Substitutions in a minibinder against a Moraxella plasmid stabilization protein

The target is a plasmid stabilization protein from Moraxella, or possibly one domain of it. The site spans two helices, where hydrophobic side chains lie among acidic ones, and adjoining strands.

Target sequence: MSTHSVYGVIYTQTAQDDLEQIALFYAQTADLTVVELILGRIDSAVMTLEQMPRRCQAVQFDTKGRDIRKLSIPKTPIIAYFEIIQQTVYILKIEHGKADQRHLFEYL

The starting binder has 67 residues and meets this site with two helices and their connecting loop.

Starting sequence: DETIKKLIRILRRVRKMLRRSLKFSERYAKAEPPSFPPGARVMTKSQLKKKANRIFLQLREIEEKKR

Folding the sequences together gives this model.
Amino acid sequence: MSTHSVYGVIYTQTAQDDLEQIALFYAQTADLTVVELILGRIDSAVMTLEQMPRRCQAVQFDTKGRDIRKLSIPKTPIIAYFEIIQQTVYILKIEHGKADQRHLFEYL
Amino acid sequence: DETIKKLIRILRRVRKMLRRSLKFSERYAKAEPPSFPPGARVMTKSQLKKKANRIFLQLREIEEKKR
Repeated sequence: MSTHSVYGVIYTQTAQDDLEQIALFYAQTADLTVVELILGRIDSAVMTLEQMPRRCQAVQFDTKGRDIRKLSIPKTPIIAYFEIIQQTVYILKIEHGKADQRHLFEYL
Repeated sequence: DETIKKLIRILRRVRKMLRRSLKFSERYAKAEPPSFPPGARVMTKSQLKKKANRIFLQLREIEEKKR
């Protein structure tokens, strides 16, 4: 059985705040069952980035030379944006997929 | 009560998700920072519990207002 690199996956402080806002949004607009489902889908999808995270498409806007990629969260309108540095996947932002991407990355 | 059970499950999930960041932060406390706003910084066990508990309390408050 071959051993190959398994990446650490970490939610940045911004991504942690995004998880909070997403949970509050669905609690207000739907119910706790939906909150639990959404958080589970996000975590399950993000954890797949432990292996072969470069399989995900790079974003199409100018990132000033950074290799920022996106992962669509299955069965949700949510996209996770991440960057790979050394052996770690940093989840940079988590939001609904229709947000203006240029505005979102002013913090890059 | 089903609402309380759901809140507890959500709290448990949030703690799991954030604990991965704690484990990584403890391992790479001096890791080279990425050039972007707040990233993987060292998070204490206390800070993790505070964030998860804040989310739990906010969700409970929202549910109580729906009654």

Every structure and outcome here is computed, with nothing measured in the laboratory. Each candidate is built on the best design so far and compared with it. Substitutions always refer to the binder.

The first candidate combines I10T in helix 1 with A40R in the loop. What the pair does is reduce predicted binding. Threonine only grazes the target's L32, V35 and E36, against which isoleucine packed, plausibly leaving a hydrophobic patch underfilled. The arginine forms a salt bridge with target E83 but approaches the like-charged R66.

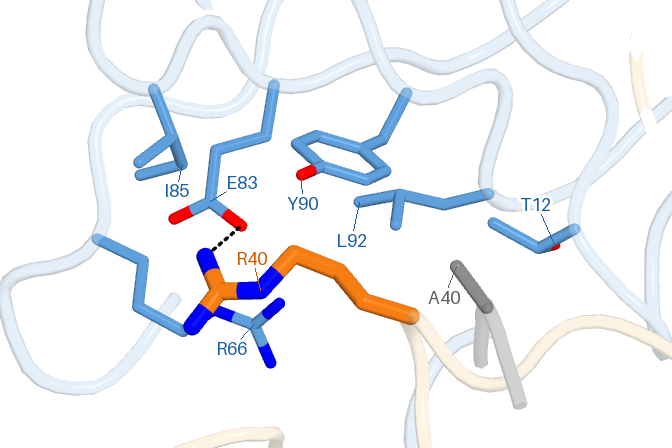
A40R near target R66, E83, I85 and Y90, with the old side chain gray, the new one orange and target residues blue. Dashes in these pictures mark polar contacts in a single prediction; the text goes by what most predictions agree on, which may be fewer bonds.

With F36P and M43P, both in the loop, the computed result is better. Position 36 still rests on target Y90, while position 43 adds target Q13 to its contact with Q16. Proline restricts the backbone, so a stiffer loop may be responsible. Both substitutions are carried forward.

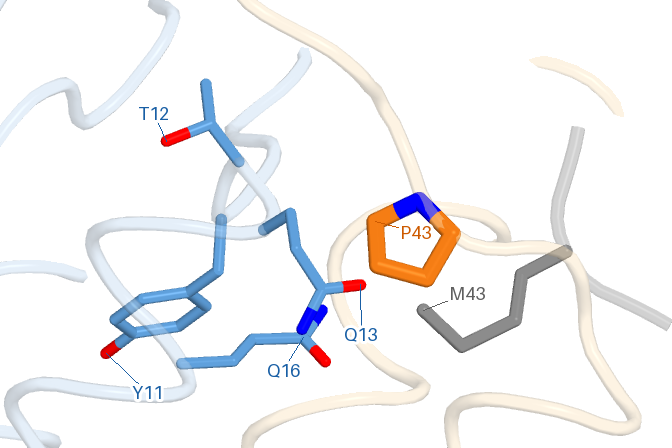
M43P beside target Y11, T12, Q13 and Q16.

Next come Y28L in helix 1 and R41Y and T44N in the loop. The variant's modelled affinity is higher. Leucine packs against target T88, whereas the old tyrosine scarcely reached the target. Binder Y41 keeps the backbone hydrogen bond to target Q13 and adds packing there, while position 44 has no lasting contact before or after. The added packing may explain the gain, and all three are kept.

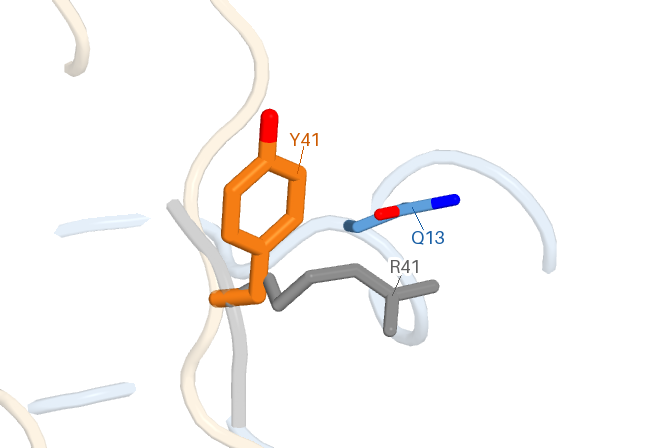
R41Y beside target Q13.

After K6A in helix 1 and A40V in the loop, predicted affinity is reduced. Alanine still touches target L32 but cannot make lysine's hydrogen bond to T33. Position 40 moves from target Y90 to T12, and binder P38 leaves target R66, suggesting that branched valine fits the loop less well.

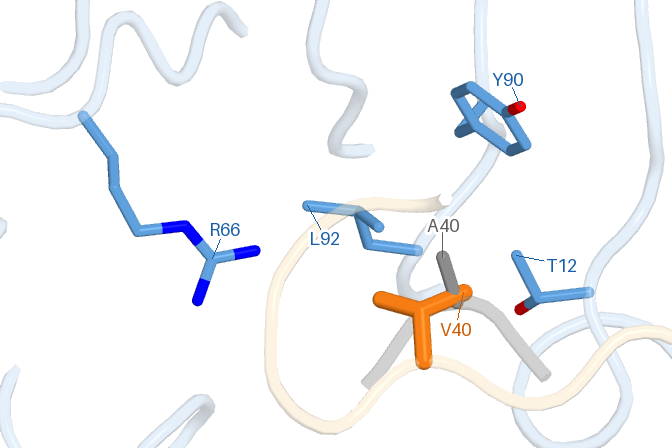
A40V among target T12, R66, Y90 and L92.

T3I and L18Q in helix 1, together with E63D in helix 2, weaken predicted binding sharply. Previously, binder T3 brushed target L32, E63 packed on that same leucine, and L18 lay against target Q16. The variant cannot be placed reliably on the target, so its contacts offer no explanation.

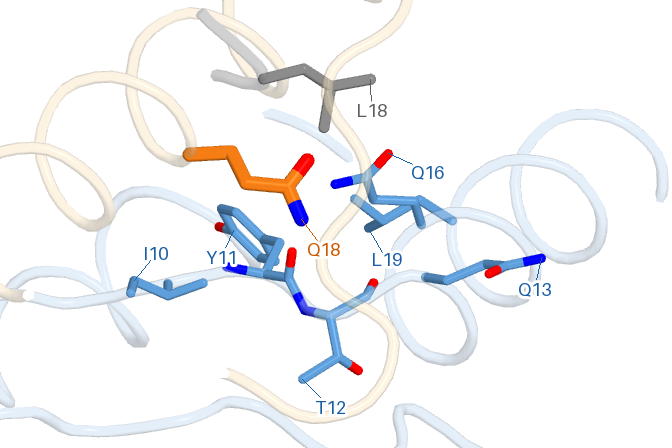
L18Q, overlaid on the earlier pose, near target Y11, Q16 and L19.

For F24L in helix 1 with K66G in helix 2, the computed result is worse. Leucine retains target G8 and I10 but loses the ring's contact with T88. Glycine gives up lysine's hydrogen bonds to the backbone of target A27 and A30. Either shortening could account for the decline.

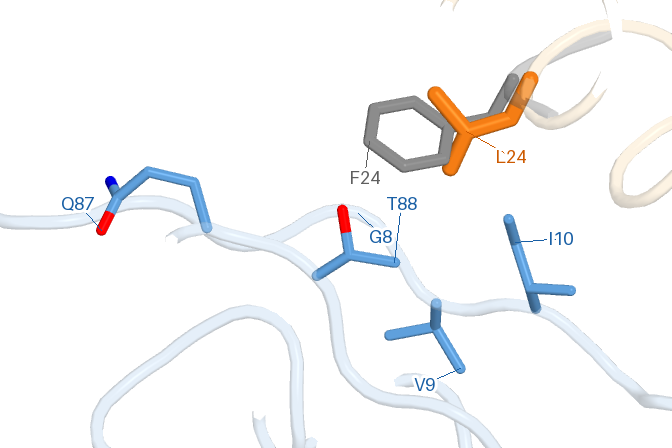
F24L beside target G8, I10 and T88.

The candidate with R9F and M17L in helix 1 and I62Y in helix 2 has a far lower modelled affinity. Phenylalanine trades a salt bridge with target E36 for packing on L32 and V35, and tyrosine keeps only Q28 of isoleucine's target partners L24, A27 and Q28. Leucine preserves methionine's contacts and adds target L39. The binder shifts, and its L7 and I10 leave target L32, perhaps displaced by the new rings.

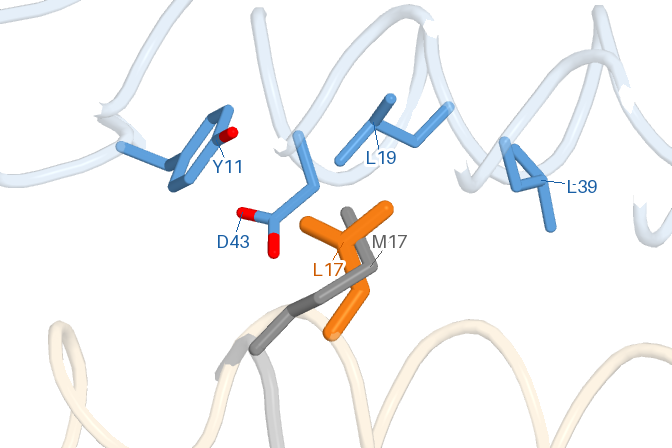
M17L among target Y11, L19, L39 and D43.

Following L7I in helix 1, Y41W in the loop and K51Y in helix 2, predicted affinity is reduced. Positions 7 and 41 keep their partners. Tyrosine at 51 packs on target Q16 and E20 and hydrogen-bonds to their backbone, but these contacts may not repay the loss of lysine's salt bridges to target D17 and E20.

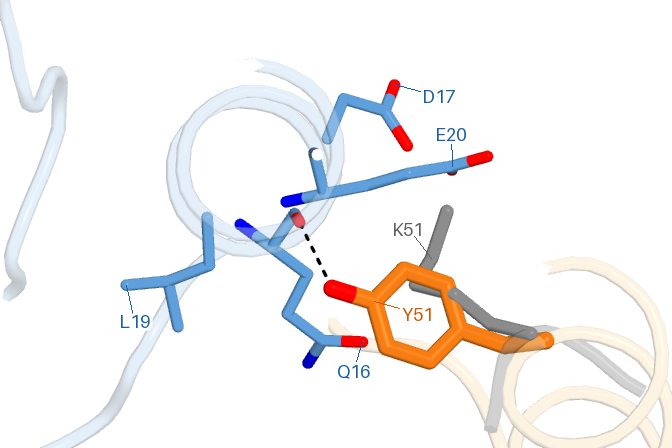
K51Y beside target Q16, D17 and E20.

What R54L and I55V in helix 2 do is cut predicted binding severely. Valine still packs on target E20, as isoleucine did, but leucine hardly reaches it and cannot replace arginine's salt bridge. That glutamate now lacks one of its positive partners, a likely cause.

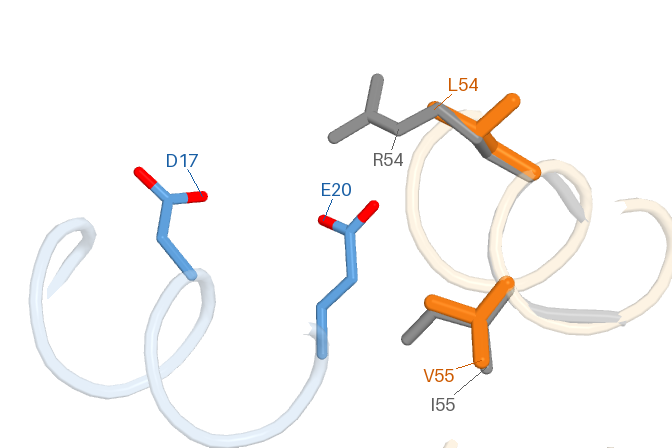
R54L and I55V near target D17 and E20.

With L48I and K51L, also in helix 2, the computed result is better. Position 48 remains at the fringe of target Q16. Leucine at 51 gives up both salt bridges and packs on target Q16 and E20, while binder L18 gains target Y11 and binder L59 gains target L32. Charge at 51 thus appears dispensable with binder R54 present, so the tyrosine candidate may instead have suffered from bulk or its other substitutions. Both changes are carried forward.

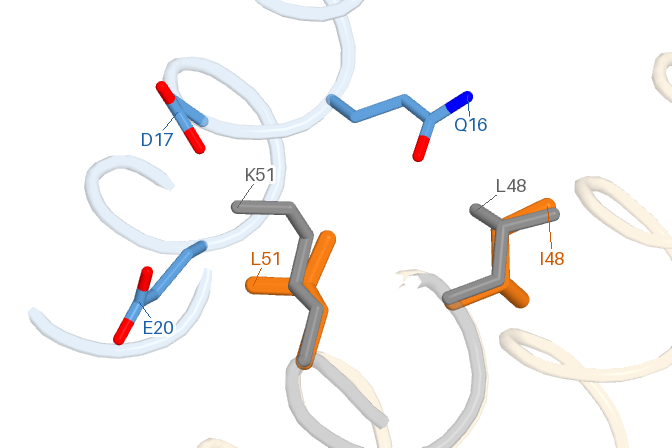
K51L and L48I near target Q16, D17 and E20.

The variant carrying R20W in helix 1 and E63D in helix 2 has a lower modelled affinity. Tryptophan packs on target I10, abandoning arginine's salt bridge to D43 and contact with M47, and binder S21 loses its hydrogen bond to the target Y11 backbone. Aspartate still touches target L32, which makes position 20 the likelier cause.

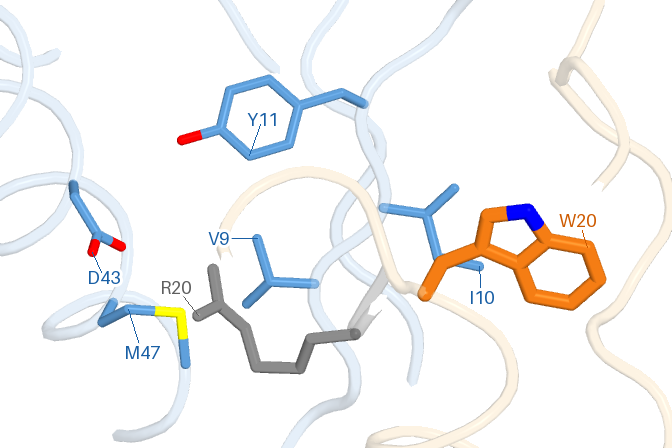
R20W among target I10, Y11, D43 and M47.

After R13E in helix 1 and K66Y in helix 2, predicted affinity is greatly reduced. Neither new residue holds a persistent contact, so arginine's packing on target L39 and G40 and lysine's backbone hydrogen bonds both vanish. Glutamate may also be repelled by target E36 and D43.

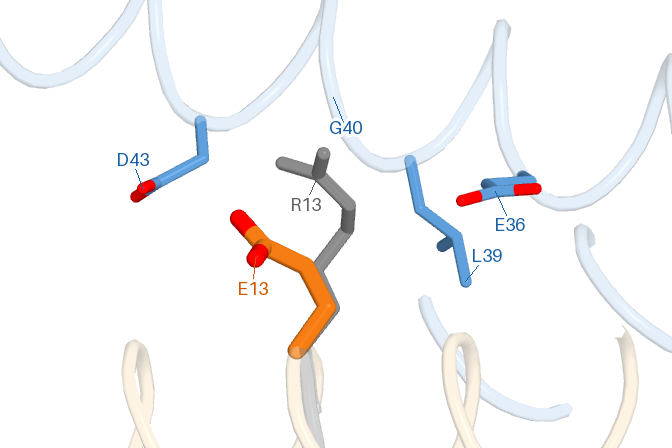
R13E near target E36, L39, G40 and D43.

L7Y in helix 1 and Q58H in helix 2 lower predicted binding by a large margin. Position 7 stays on target L32 and position 58 on target L24, with histidine even adding a hydrogen bond to target E20. These contacts do not explain the drop.

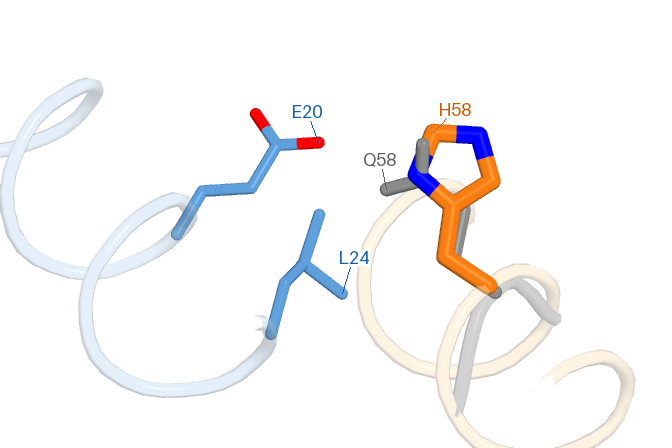
Q58H beside target E20 and L24.

For R20Y in helix 1 with L51F in helix 2, the computed result is much worse. Tyrosine keeps target M47 and hydrogen-bonds to E50, but loses the D43 salt bridge. Binder R13 picks up target D43, as it did with R20W, apparently without compensating. Phenylalanine contacts the same residues as leucine, though its bulk may contribute.

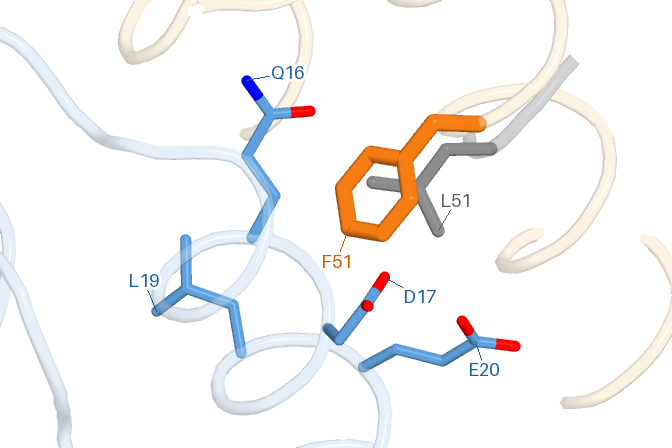
L51F beside target Q16, D17, L19 and E20.

The candidate with L7F in helix 1 and E63Q in helix 2 has a lower modelled affinity. Both positions pack on target L32 before and after, leaving the cause unclear. Isoleucine, tyrosine and phenylalanine at 7 have each accompanied a decline, though never as the sole change.

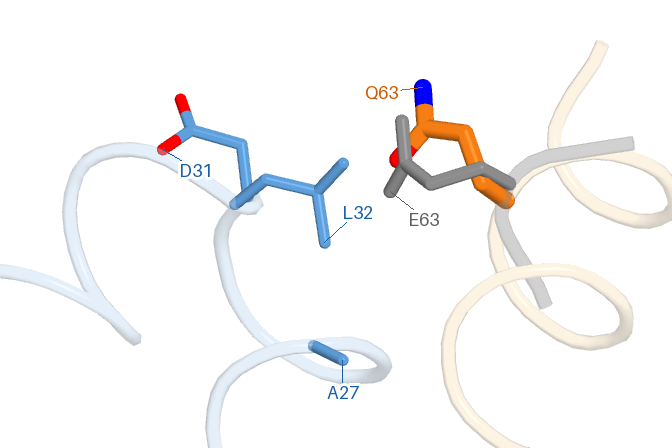
E63Q near target A27, D31 and L32.

After R9H and S21L in helix 1, predicted affinity is greatly reduced. Histidine replaces the salt bridge to target E36 with a hydrogen bond. Leucine packs on target V9, Y11 and M47 but cannot make serine's hydrogen bond to the Y11 backbone. Binder F24 and L28 both leave target T88, suggesting that the larger side chain wedges the helix away.

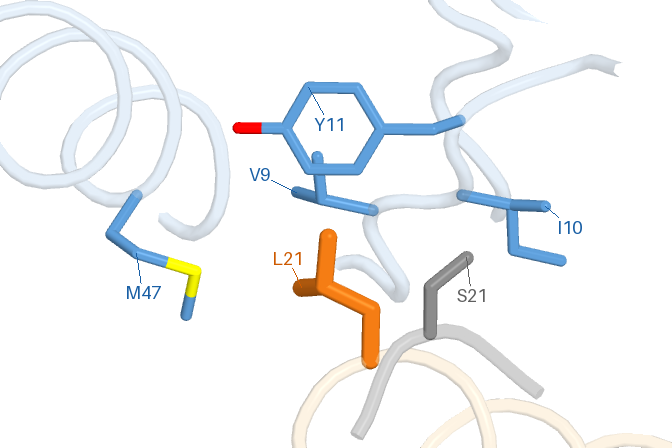
S21L among target V9, I10, Y11 and M47.

The best design overall carries Y28L, F36P, R41Y, M43P, T44N, L48I and K51L. It is predicted to bind far better than the start, and its interface is modelled with confidence.

Final sequence: DETIKKLIRILRRVRKMLRRSLKFSERLAKAEPPSPPPGAYVPNKSQIKKLANRIFLQLREIEEKKR

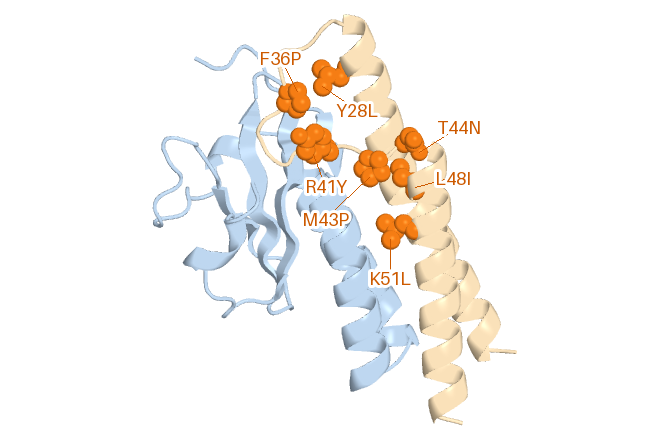
The final complex, with the target pale blue, the binder pale orange and side chains that differ from the start as orange spheres.

Because substitutions were always made in groups, preferences at single positions remain inferences. The predictions favor arginines at binder positions 9, 20 and 54, paired with target E36, D43 and E20, and another at 13 lying across target L39 and G40. They favor aliphatic packing from binder L7, I10, L59 and I62 over the patch around target L24 and L32, with leucine at 51 against target Q16 and E20. Binder K6 and K66 supply hydrogen bonds at the edge of this patch.

Toward the strands, the predictions favor a small hydrogen-bonding serine at binder position 21, with F24 and L28 covering target T88. The preferred loop has prolines at 36 and 43, a small alanine at 40 against target Y90, and tyrosine at 41 beside target Q13. They argue against removing the interface arginines, enlarging positions 21 or 40, and placing aromatic rings at 7, 20, 51 or 62.